# Mutating an antibody Fv against an Enterococcus cecorum helix-turn-helix regulator

The starting design is an antibody Fv, a paired heavy and light variable domain, set against a helix-turn-helix transcriptional regulator from Enterococcus cecorum. All structures and binding changes here are computed predictions, and none has been measured.

Target sequence: MNGYQKLKELRESKGLSIEEMAKLLGRTPKTYKRIEDGITLITGYNFLKRIKENFPDFDMNELYKS

Starting design: VH: QVQLKESGPGILQPSQTLSLTCSFSGFSLSYGFGGNSWIRQPSGKGLEWLAHIEYEDEKSYNPSLKSRLKISKDTSNNQVFLKITSVDTADTATYYCVQGFGKYWGQGTSVTVSS VL: DIVLTQSPGSLAVSLGQRATISCRASESLLFFDLLNLHWYQQKPGQPPKLLIYRASFRASGIPDRFSGSGSRTDFTLTINPVEADDVATYYCQQDLQNTYTFGAGTKLEIK

Backbone model:
């Protein structure tokens, strides 16, 4: 499952640091980095909501494709 | 790897409060590893969601039971808790804790409310 | 509250045949571009096991004879071909708006 890689690609395509992305998505930089490193499934209603609110053109199904 | 284990009283009496603990191993709740849910299943019946707690401590409850439910967590001890007040025989079920978008389930703990 | 209606309540299928299980939601399960419908398998004496998430994505370790499809309110789990190990009860589940609801379940038996 490569959803965490797609999230990293999204962040880099917008020129955002780990710290900046974490702030947008409502996480600490440490916690966000661990999500981006593929430790768990990308889930959580508020986390997903913040992704779409900050990146409305991003197809969120890309987070779940293998 | 990640394992969840529920613990509870086994048997209790009507009107008492049911206290359940879910303990994690192989992962830390401090990593924001998704949300945690409690789900129950009476013998021979379907699954009923009770409560959910997110990493940011945001909580949600089954509306039909909300007045009786309290979910909480202790991230330093890798535990999630559920309390159900004023139990009766209808609360007899196997109780599961669930993590990671339904990816990880405990084996369940049996709770019987005897009259 | 969102209601999930599964059909049929039970079905019997010969080995090697296709099983089709339906789940209909009382309102759309679309959250932006994500579908909030998931499928679980439960064998007697065991906790449920996640099969399909987000309507169509297979969970890790699930063979490709399990597939899911659907849109907005109408969802389908397909098992093709059915094997003896597939005898179980199957549940759909939604998690839209931080609420969680299960369907009543569908029992699959070998004919």
């Amino acid at each position: 499952m490569n959803g965490y890689q797609k999230l990293k690609e999204l962040r880099e395509s917008k020129g955002l640091s780990i710290e900046e992305m974490a702030k947008l998505l409502g996480r600490t930089p440490k916690t966000y980095k661990r999500i981006e490193d593929g430790i768990t499934l990308i889930t959580g209603y508020n986390f997903l909501k913040r992704i779409k609110e900050n990146f409305p053109d991003f197809d969120m199904n890309e987070l779940y494709k293998s | 790897q990640v394992q969840l284990k529920e613990s509870g009283p086994g048997i209790l009496q009507p009107s008492q409060t049911l206290s359940l603990t879910c303990s994690f191993s192989g992962f830390s709740l401090s990593y924001g590893f998704g949300g945690n849910s409690w789900i129950r299943q009476p013998s021979g019946k379907g699954l009923e969601w009770l409560a959910h707690i997110e990493y940011e401590d945001e909580k949600s409850y089954n509306p039909s039971l909300k007045s009786r439910l309290k979910i909480s967590k202790d991230t330093s001890n890798n535990q999630v808790f559920l309390k159900i007040t004023s139990v009766d025989t209808a609360d007899t079920a196997t109780y599961y804790c669930v993590q990671g978008f339904g990816k990880y389930w405990g084996q369940g703990t049996s709770v019987t409310v005897s009259s | 509250d969102i209601v999930l209606t599964q059909s049929p309540g039970s079905l019997a299928v010969s080995l090697g045949q296709r099983a089709t299980i339906s789940c209909r939601a009382s309102e759309s399960l679309l959250f932006f571009d994500l579908l909030n419908l998931h499928w679980y398998q439960q064998k007697p004496g065991q906790p449920p096991k996640l099969l399909i998430y987000r309507a169509s994505f297979r969970a890790s370790g699930i063979p490709d004879r399990f597939s899911g499809s659907g849109s907005r309110t109408d969802f389908t789990l397909t098992i093709n071909p059915v094997e003896a190990d597939d005898v179980a009860t199957y549940y759909c589940q939604q998690d839209l708006q931080n609420t969680y609801t299960f369907g009543a379940g569908t029992k699959l038996e070998i004919k």

Numbering runs sequentially along each chain. Binder residues are marked heavy or light, and unmarked residues belong to the target.

The light chain lies against a helical face of the target. Light Phe31, Phe32, Asp33 and Leu34, all in CDR-L1, cover a stretch from Tyr45 to Tyr64, while light Tyr53, Arg54 and Phe57 gather around Tyr64. The heavy chain meets Arg27, Thr31, Arg34 and Asn46, along with the loop bearing Thr40, Leu41 and Thr43.

Each mutant is built on the current lead, initially the starting design, and its mutations are kept only if it improves on that lead.

## Light Leu34→Tyr

Light Leu34 packs against Met60, Asn61 and Tyr64. The sequence containing tyrosine here is predicted to bind far more loosely, and it has no reliable placement on the target. A long, rigid ring with a polar tip probably does not fit the space leucine fills.

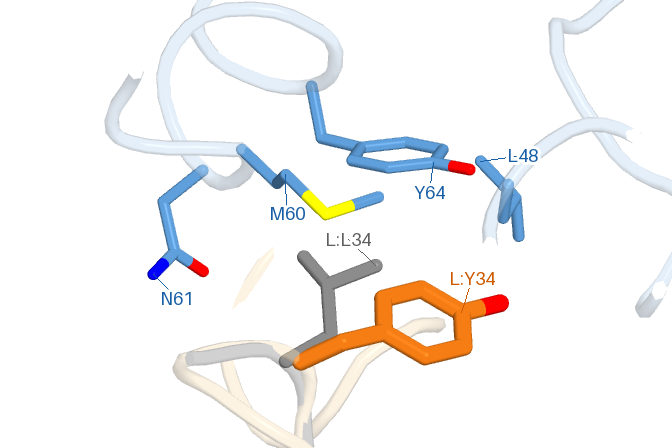
Light Leu34→Tyr is laid onto the earlier pose near Leu48, Met60, Asn61 and Tyr64, with the old side chain gray, the new one orange and target residues blue. Dashes in these pictures mark polar contacts in a single prediction; the text follows the consensus of the predictions, so the two can differ.

## Heavy Tyr55→Trp + light Phe57→Ile

Heavy Tyr55, in CDR-H2, rests on Arg27 and Thr31 and hydrogen-bonds to Thr31. Light Phe57, in CDR-L2, lies against Tyr64 and Lys65. Carrying both mutations, the binder is modelled to bind worse than the current lead.

Tryptophan keeps the packing but not the hydrogen bond, and isoleucine reaches only Tyr64. Heavy Phe33 also leaves Thr40. Either mutation could be responsible.

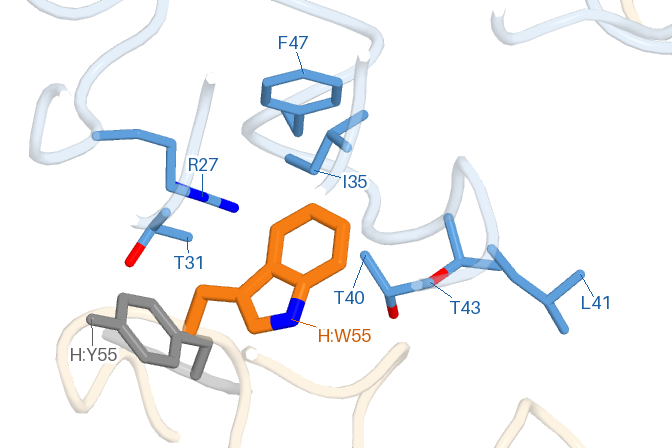
Heavy Tyr55→Trp is shown with target residues including Arg27 and Thr31.

## Light Phe31→Met + light Leu34→His

Light Phe31 contacts Tyr45, Leu48 and Lys49, and light Leu34 sits by Met60, Asn61 and Tyr64. Swapping in this pair is expected to leave a much weaker binder, with no dependable pose. Polar histidine may suit leucine's largely nonpolar surroundings poorly, but this mutant cannot separate the two effects.

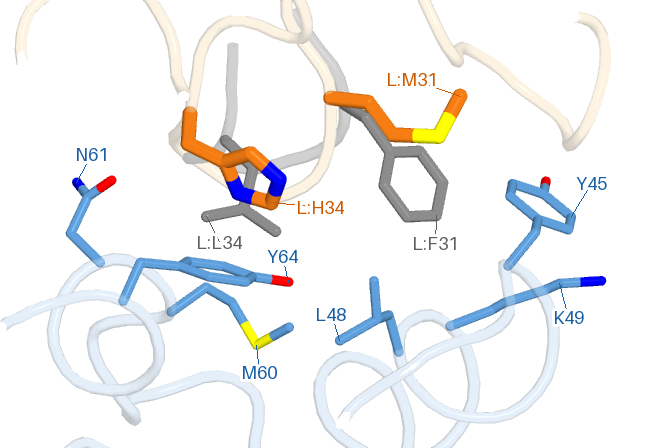
Light Phe31→Met + light Leu34→His appear beside Tyr45, Leu48, Lys49, Met60, Asn61 and Tyr64.

## Heavy Tyr31→Glu + light Leu34→Asn

Heavy Tyr31, in CDR-H1, leans on Arg34, while light Leu34 occupies the Met60 patch. These mutations are expected to lower affinity sharply, and the modelled complex is too uncertain to interpret. Asparagine is about leucine's size, but its amide is costly to bury without hydrogen-bond partners. Losing the heavy-chain ring may also matter.

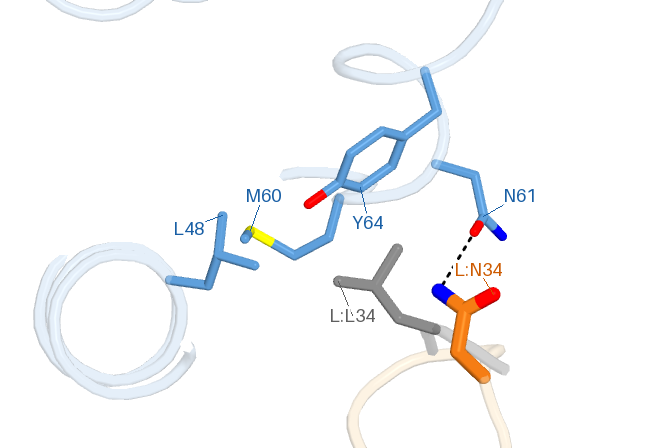
Light Leu34→Asn is drawn with Leu48, Met60, Asn61 and Tyr64.

## Light Gln97→Gly

Light Gln97, in CDR-L3, only grazes Tyr45. The glycine-containing sequence is predicted to bind about as tightly as the current lead, so it is not kept.

Glycine still grazes Tyr45. Light Asn98 loses its contact there, and light Phe57 gains one with Asn61. The glutamine side chain seems to contribute little.

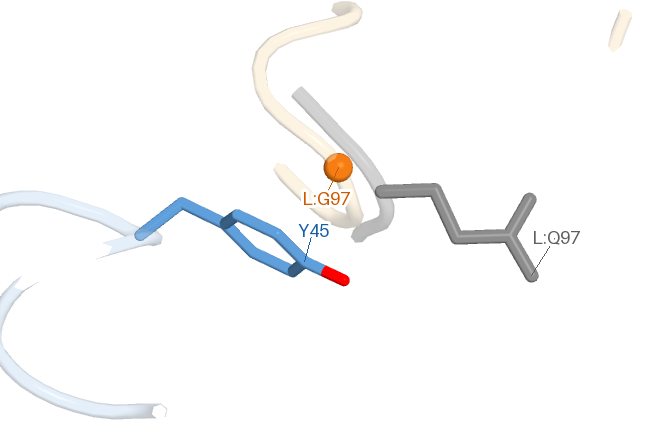
Light Gln97→Gly is shown next to Tyr45.

## Light Leu34→Gly + light Phe57→Tyr

Both original residues touch Tyr64, with light Leu34 also meeting Met60 and Asn61, and light Phe57 meeting Lys65. With these mutations, the binder is computed to bind far worse and finds no trustworthy pose. Glycine removes an entire hydrophobic side chain, which plausibly outweighs an added hydroxyl, though neither change is tested alone.

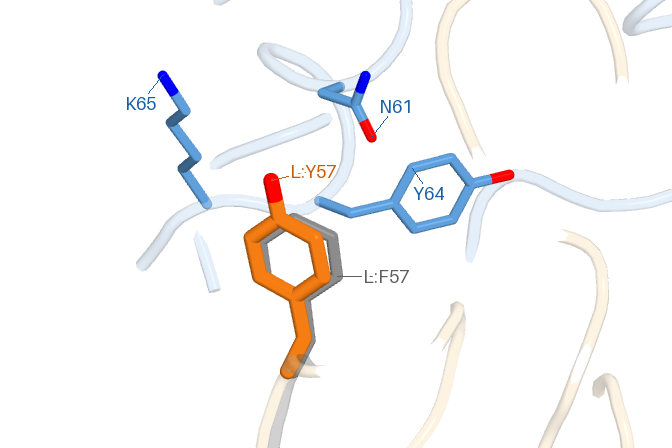
Light Phe57→Tyr is laid onto the earlier pose beside Asn61, Tyr64 and Lys65.

## Light Leu34→Val

This mutation replaces the leucine against Met60, Asn61 and Tyr64 with another aliphatic residue. Valine is predicted to make a much weaker binder, again without a credible placement.

It is shorter and branches closer to the backbone, so it may fall short of the patch. Together with the tyrosine result, this suggests that shape matters here as well as hydrophobicity.

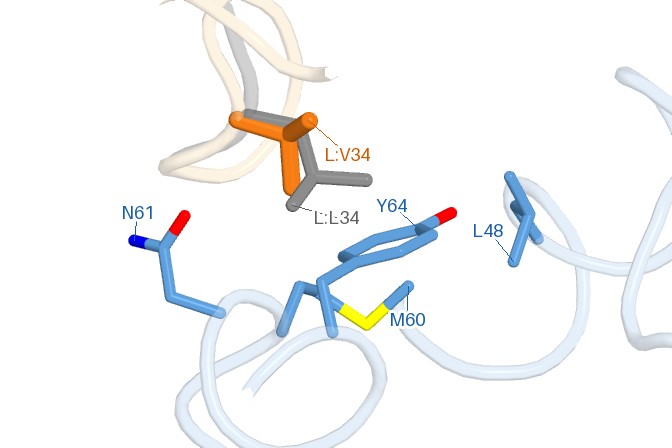
Light Leu34→Val is shown among Leu48, Met60, Asn61 and Tyr64.

## Heavy Ser30→Leu

Heavy Ser30, in CDR-H1, makes slight contact with Thr31. Leucine here is expected to leave affinity essentially intact, and the current lead stands. It merely brushes Thr31 and Arg34, so it probably buries too little surface to help.

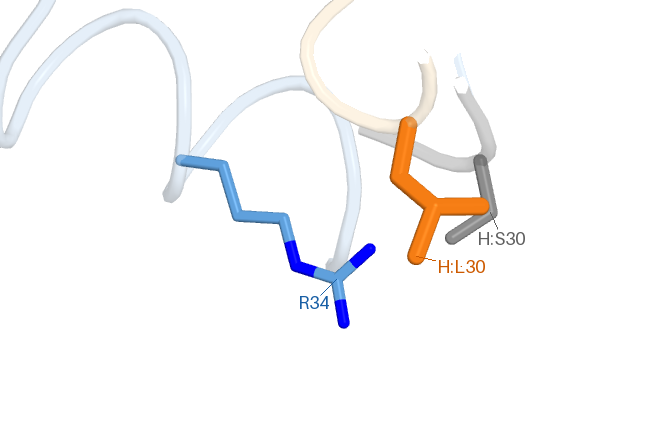
Heavy Ser30→Leu is drawn near Arg34.

## Heavy Gly34→Asp

Heavy Gly34, also in CDR-H1, skims Thr43. The aspartate mutant is modelled to bind with roughly unchanged tightness and is set aside.

Aspartate packs against Thr40 and forms a hydrogen bond with Arg27 that involves the backbone, and nearby loop residues engage Arg34. Meanwhile, heavy Phe33 leaves Thr40 and heavy Tyr55 leaves Thr31. The gains and losses appear to cancel.

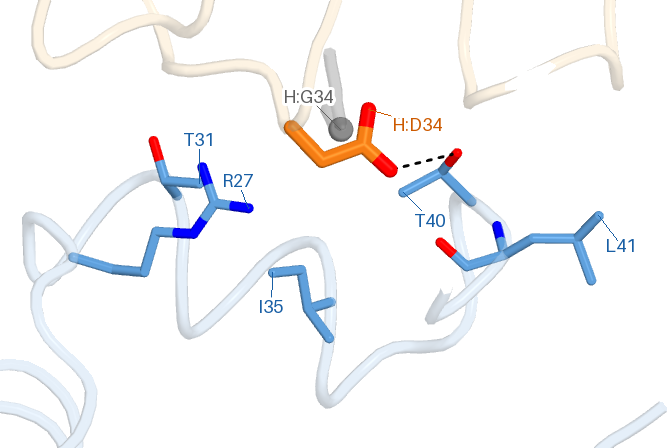
Heavy Gly34→Asp is shown with Arg27, Thr31, Ile35, Thr40 and Leu41, the old binder laid onto the new pose.

## Heavy Glu56→Arg + light Phe57→Lys

Heavy Glu56, in CDR-H2, forms a salt bridge with Arg27, and light Phe57 covers Tyr64 and Lys65. Carrying both mutations, the binder is predicted to bind much worse, with no convincing pose. Each puts a positive charge where its predecessor touched a positive target residue, so repulsion at either site is a reasonable explanation.

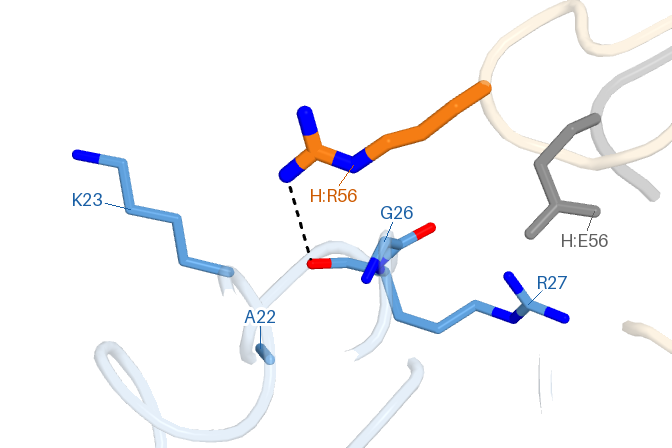
Heavy Glu56→Arg is drawn near Ala22, Lys23, Gly26 and Arg27.

## Heavy Ser30→Thr + light Asp33→Gly

Heavy Ser30 hardly touches Thr31. Light Asp33 forms a salt bridge with Lys52, hydrogen-bonds to Met60 and Asn61, and packs against Met60 and the like-charged Asp59. Swapping in this pair is expected to weaken binding.

The pose shifts, threonine stays peripheral, and glycine keeps only the backbone hydrogen bond to Asn61. Since heavy position 30 tolerates leucine, losing the aspartate is the likelier cause, though it is not isolated.

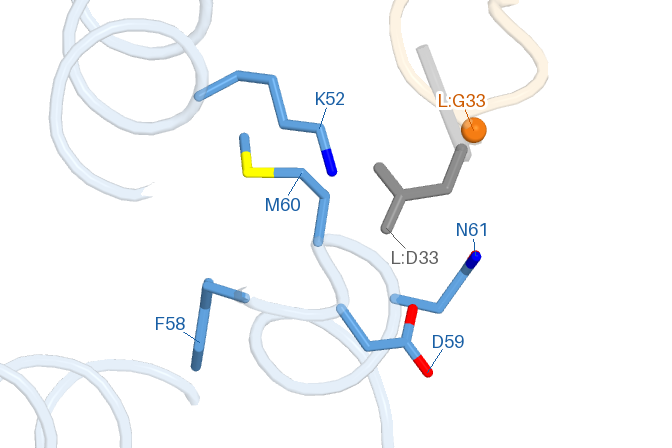
Light Asp33→Gly is shown with Lys52, Phe58, Asp59, Met60 and Asn61.

## Light Phe57→Trp

Light Phe57 spans Tyr64 and Lys65. Tryptophan in its place is expected to lower affinity.

The new ring keeps Lys65 but loses Tyr64, the pose shifts, and heavy Tyr55 gives up its hydrogen bond to Thr31. The larger ring probably cannot sit as phenylalanine does.

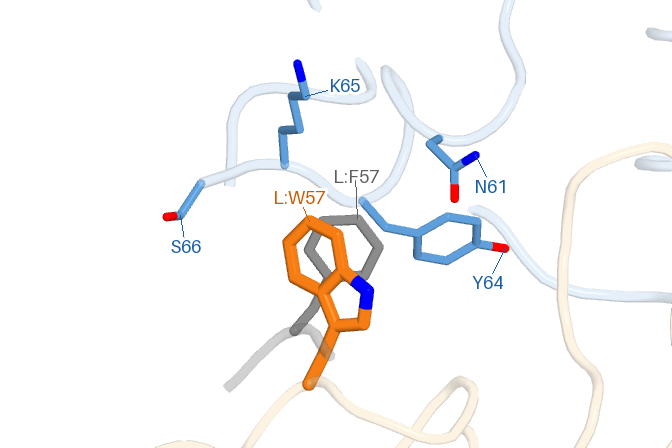
Light Phe57→Trp appears beside Asn61, Tyr64, Lys65 and Ser66.

## Heavy Lys103→Gln + light Phe31→Met

Heavy Lys103, in CDR-H3, just reaches Leu41, while light Phe31 lies against Tyr45, Leu48 and Lys49. The sequence containing both mutations is predicted to bind more tightly and becomes the current lead.

Glutamine packs against Leu41, perhaps because a neutral side chain settles more easily beside a hydrophobic one. Methionine only brushes Tyr45, but light Phe32 now packs there. Heavy Phe33 gains Ile35 and heavy Gly32 hydrogen-bonds to Arg27, while heavy Tyr55 leaves Thr31.

Neither mutation can take the credit alone. Methionine's presence here does point to histidine as the main problem in the earlier pairing.

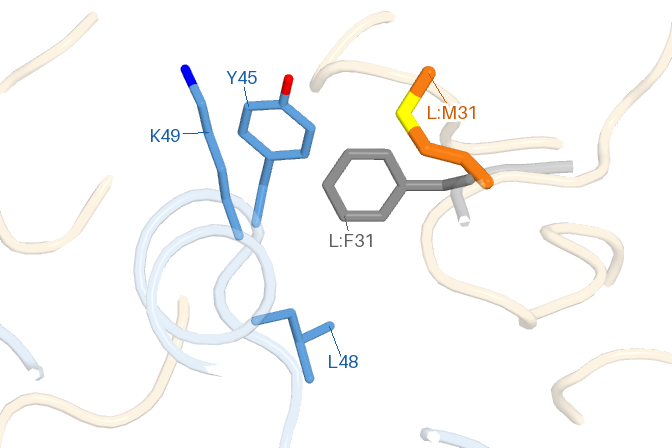
Light Phe31→Met is shown with Tyr45, Leu48 and Lys49.

## Heavy Phe101→Leu

Heavy Phe101, in CDR-H3, rests on the loop residues Leu41 and Thr43. With leucine, the binder is modelled to bind much like the current lead, which keeps phenylalanine.

Leucine makes no consistent target contact, while heavy Tyr55 returns to Thr31. That may compensate, or the ring may matter less than its contacts suggest.

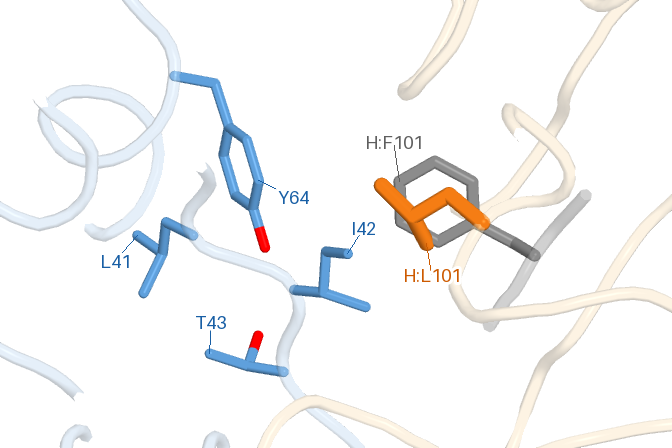
Heavy Phe101→Leu is drawn with Leu41, Ile42, Thr43 and Tyr64.

## Heavy Phe33→Trp + light Tyr53→Asp

In the current lead, heavy Phe33 meets Tyr4 and Ile35, and the framework residue light Tyr53 meets Leu41 and Tyr64. Swapping in this pair is predicted to leave a weaker binder.

Tryptophan only grazes Thr40, aspartate keeps Tyr64 alone, and heavy Phe101 loses Leu41. Poorer hydrophobic packing is the likely cost, and both mutations may contribute.

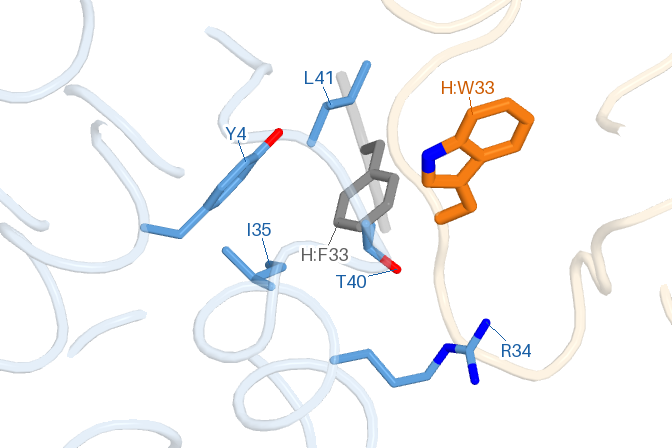
Heavy Phe33→Trp is shown with Tyr4, Arg34, Ile35, Thr40 and Leu41.

## Heavy Glu56→Asp

Heavy Glu56 pairs with Arg27 through a salt bridge. Aspartate, with the same charge on a shorter side chain, is expected to raise affinity, and this mutant becomes the current lead.

In this model, aspartate merely brushes Asn46. Light Asp33 gains packing against Lys52, and light Tyr53 hydrogen-bonds to the Tyr64 backbone. The local contacts do not explain the gain, which may reflect a small adjustment across the interface.

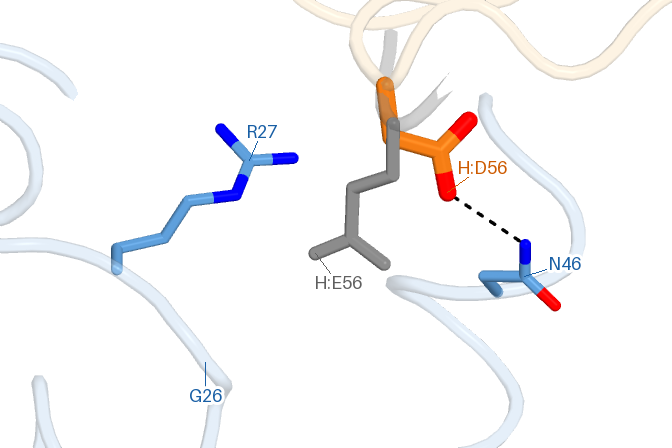
Heavy Glu56→Asp is drawn with Gly26, Arg27 and Asn46.

## Light Asn36→Phe

Light Asn36, in CDR-L1, has no lasting contact with the target. The sequence containing phenylalanine is computed to bind more tightly and takes over as the current lead.

The ring packs against Tyr45 and Leu48, both formerly touched by light Phe31. Covering this hydrophobic surface probably outweighs the packing that light Asp33 loses against Lys52 and Met60.

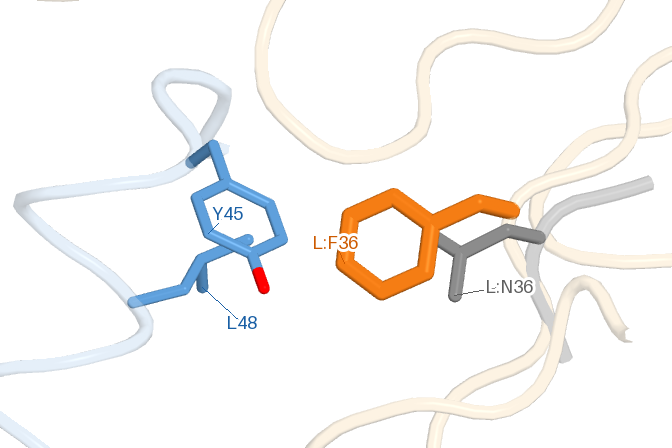
Light Asn36→Phe is shown beside Tyr45 and Leu48.

## Heavy Ser28→Pro

Heavy Ser28, in CDR-H1, makes no steady contact with the target. Carrying proline, the binder is predicted to bind about like the current lead, so serine stays. Proline does not engage the target either, and the loop apparently tolerates its rigidity.

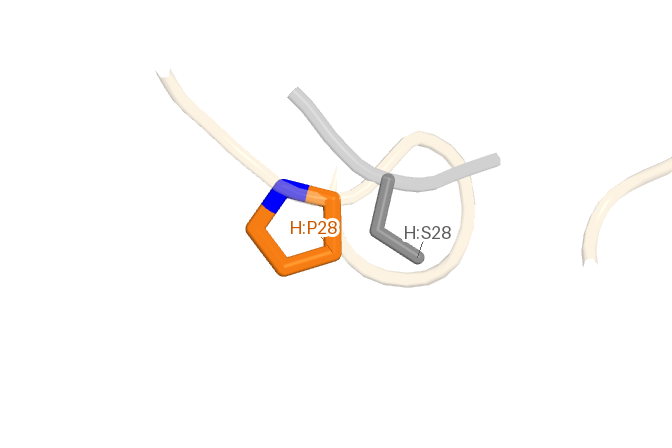
Heavy Ser28→Pro is shown with no target residue close enough to draw.

## The final design

The best design carries heavy Glu56→Asp + heavy Lys103→Gln + light Phe31→Met + light Asn36→Phe. It is predicted to bind far better than the start, with a confidently modelled interface. In this complex, heavy Asp56 does form a salt bridge with Arg27.

Final design: VH: QVQLKESGPGILQPSQTLSLTCSFSGFSLSYGFGGNSWIRQPSGKGLEWLAHIEYDDEKSYNPSLKSRLKISKDTSNNQVFLKITSVDTADTATYYCVQGFGQYWGQGTSVTVSS VL: DIVLTQSPGSLAVSLGQRATISCRASESLLMFDLLFLHWYQQKPGQPPKLLIYRASFRASGIPDRFSGSGSRTDFTLTINPVEADDVATYYCQQDLQNTYTFGAGTKLEIK

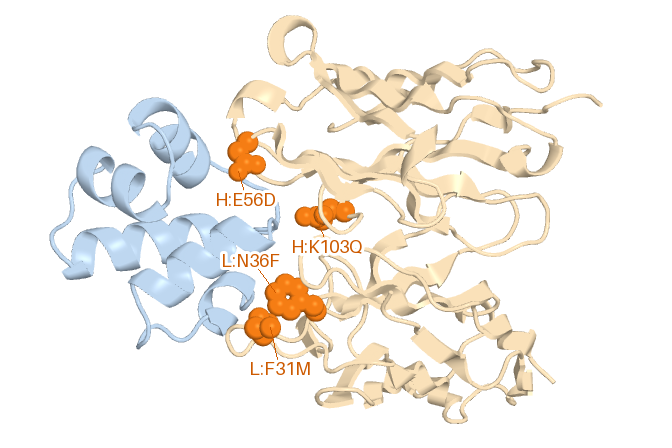
The whole final complex is shown with the target pale blue, the binder pale orange and side chains that differ from the start as orange spheres.

## What this target wants from a binder

The predictions favor close hydrophobic packing on the target's helical face. Leucine at light 34, against Leu48, Met60, Asn61 and Tyr64, looks least replaceable, since every mutant that changes it fares far worse. Phenylalanine at light 36 covers Tyr45 and Leu48, alongside light Phe32 and Met31. Around Tyr64, the models favor keeping light Phe57 and Tyr53, though the evidence for the tyrosine comes from a paired mutation.

They also favor acids facing the target's positive charges, with aspartate at light 33 for Lys52 and at heavy 56 for Arg27. The best design meets Leu41 with neutral heavy Gln103 and heavy Phe101, although leucine serves about equally at 101. Heavy 28, 30 and 34 and light 97 accept the substitutions tried alone without gain.

The predictions argue against smaller, bulkier or polar residues at light 34 and against a larger ring at light 57. Less directly, they disfavor removing the acid at light 33, replacing heavy Phe33 or Tyr55 with tryptophan, and placing positive charges opposite Arg27 and Lys65.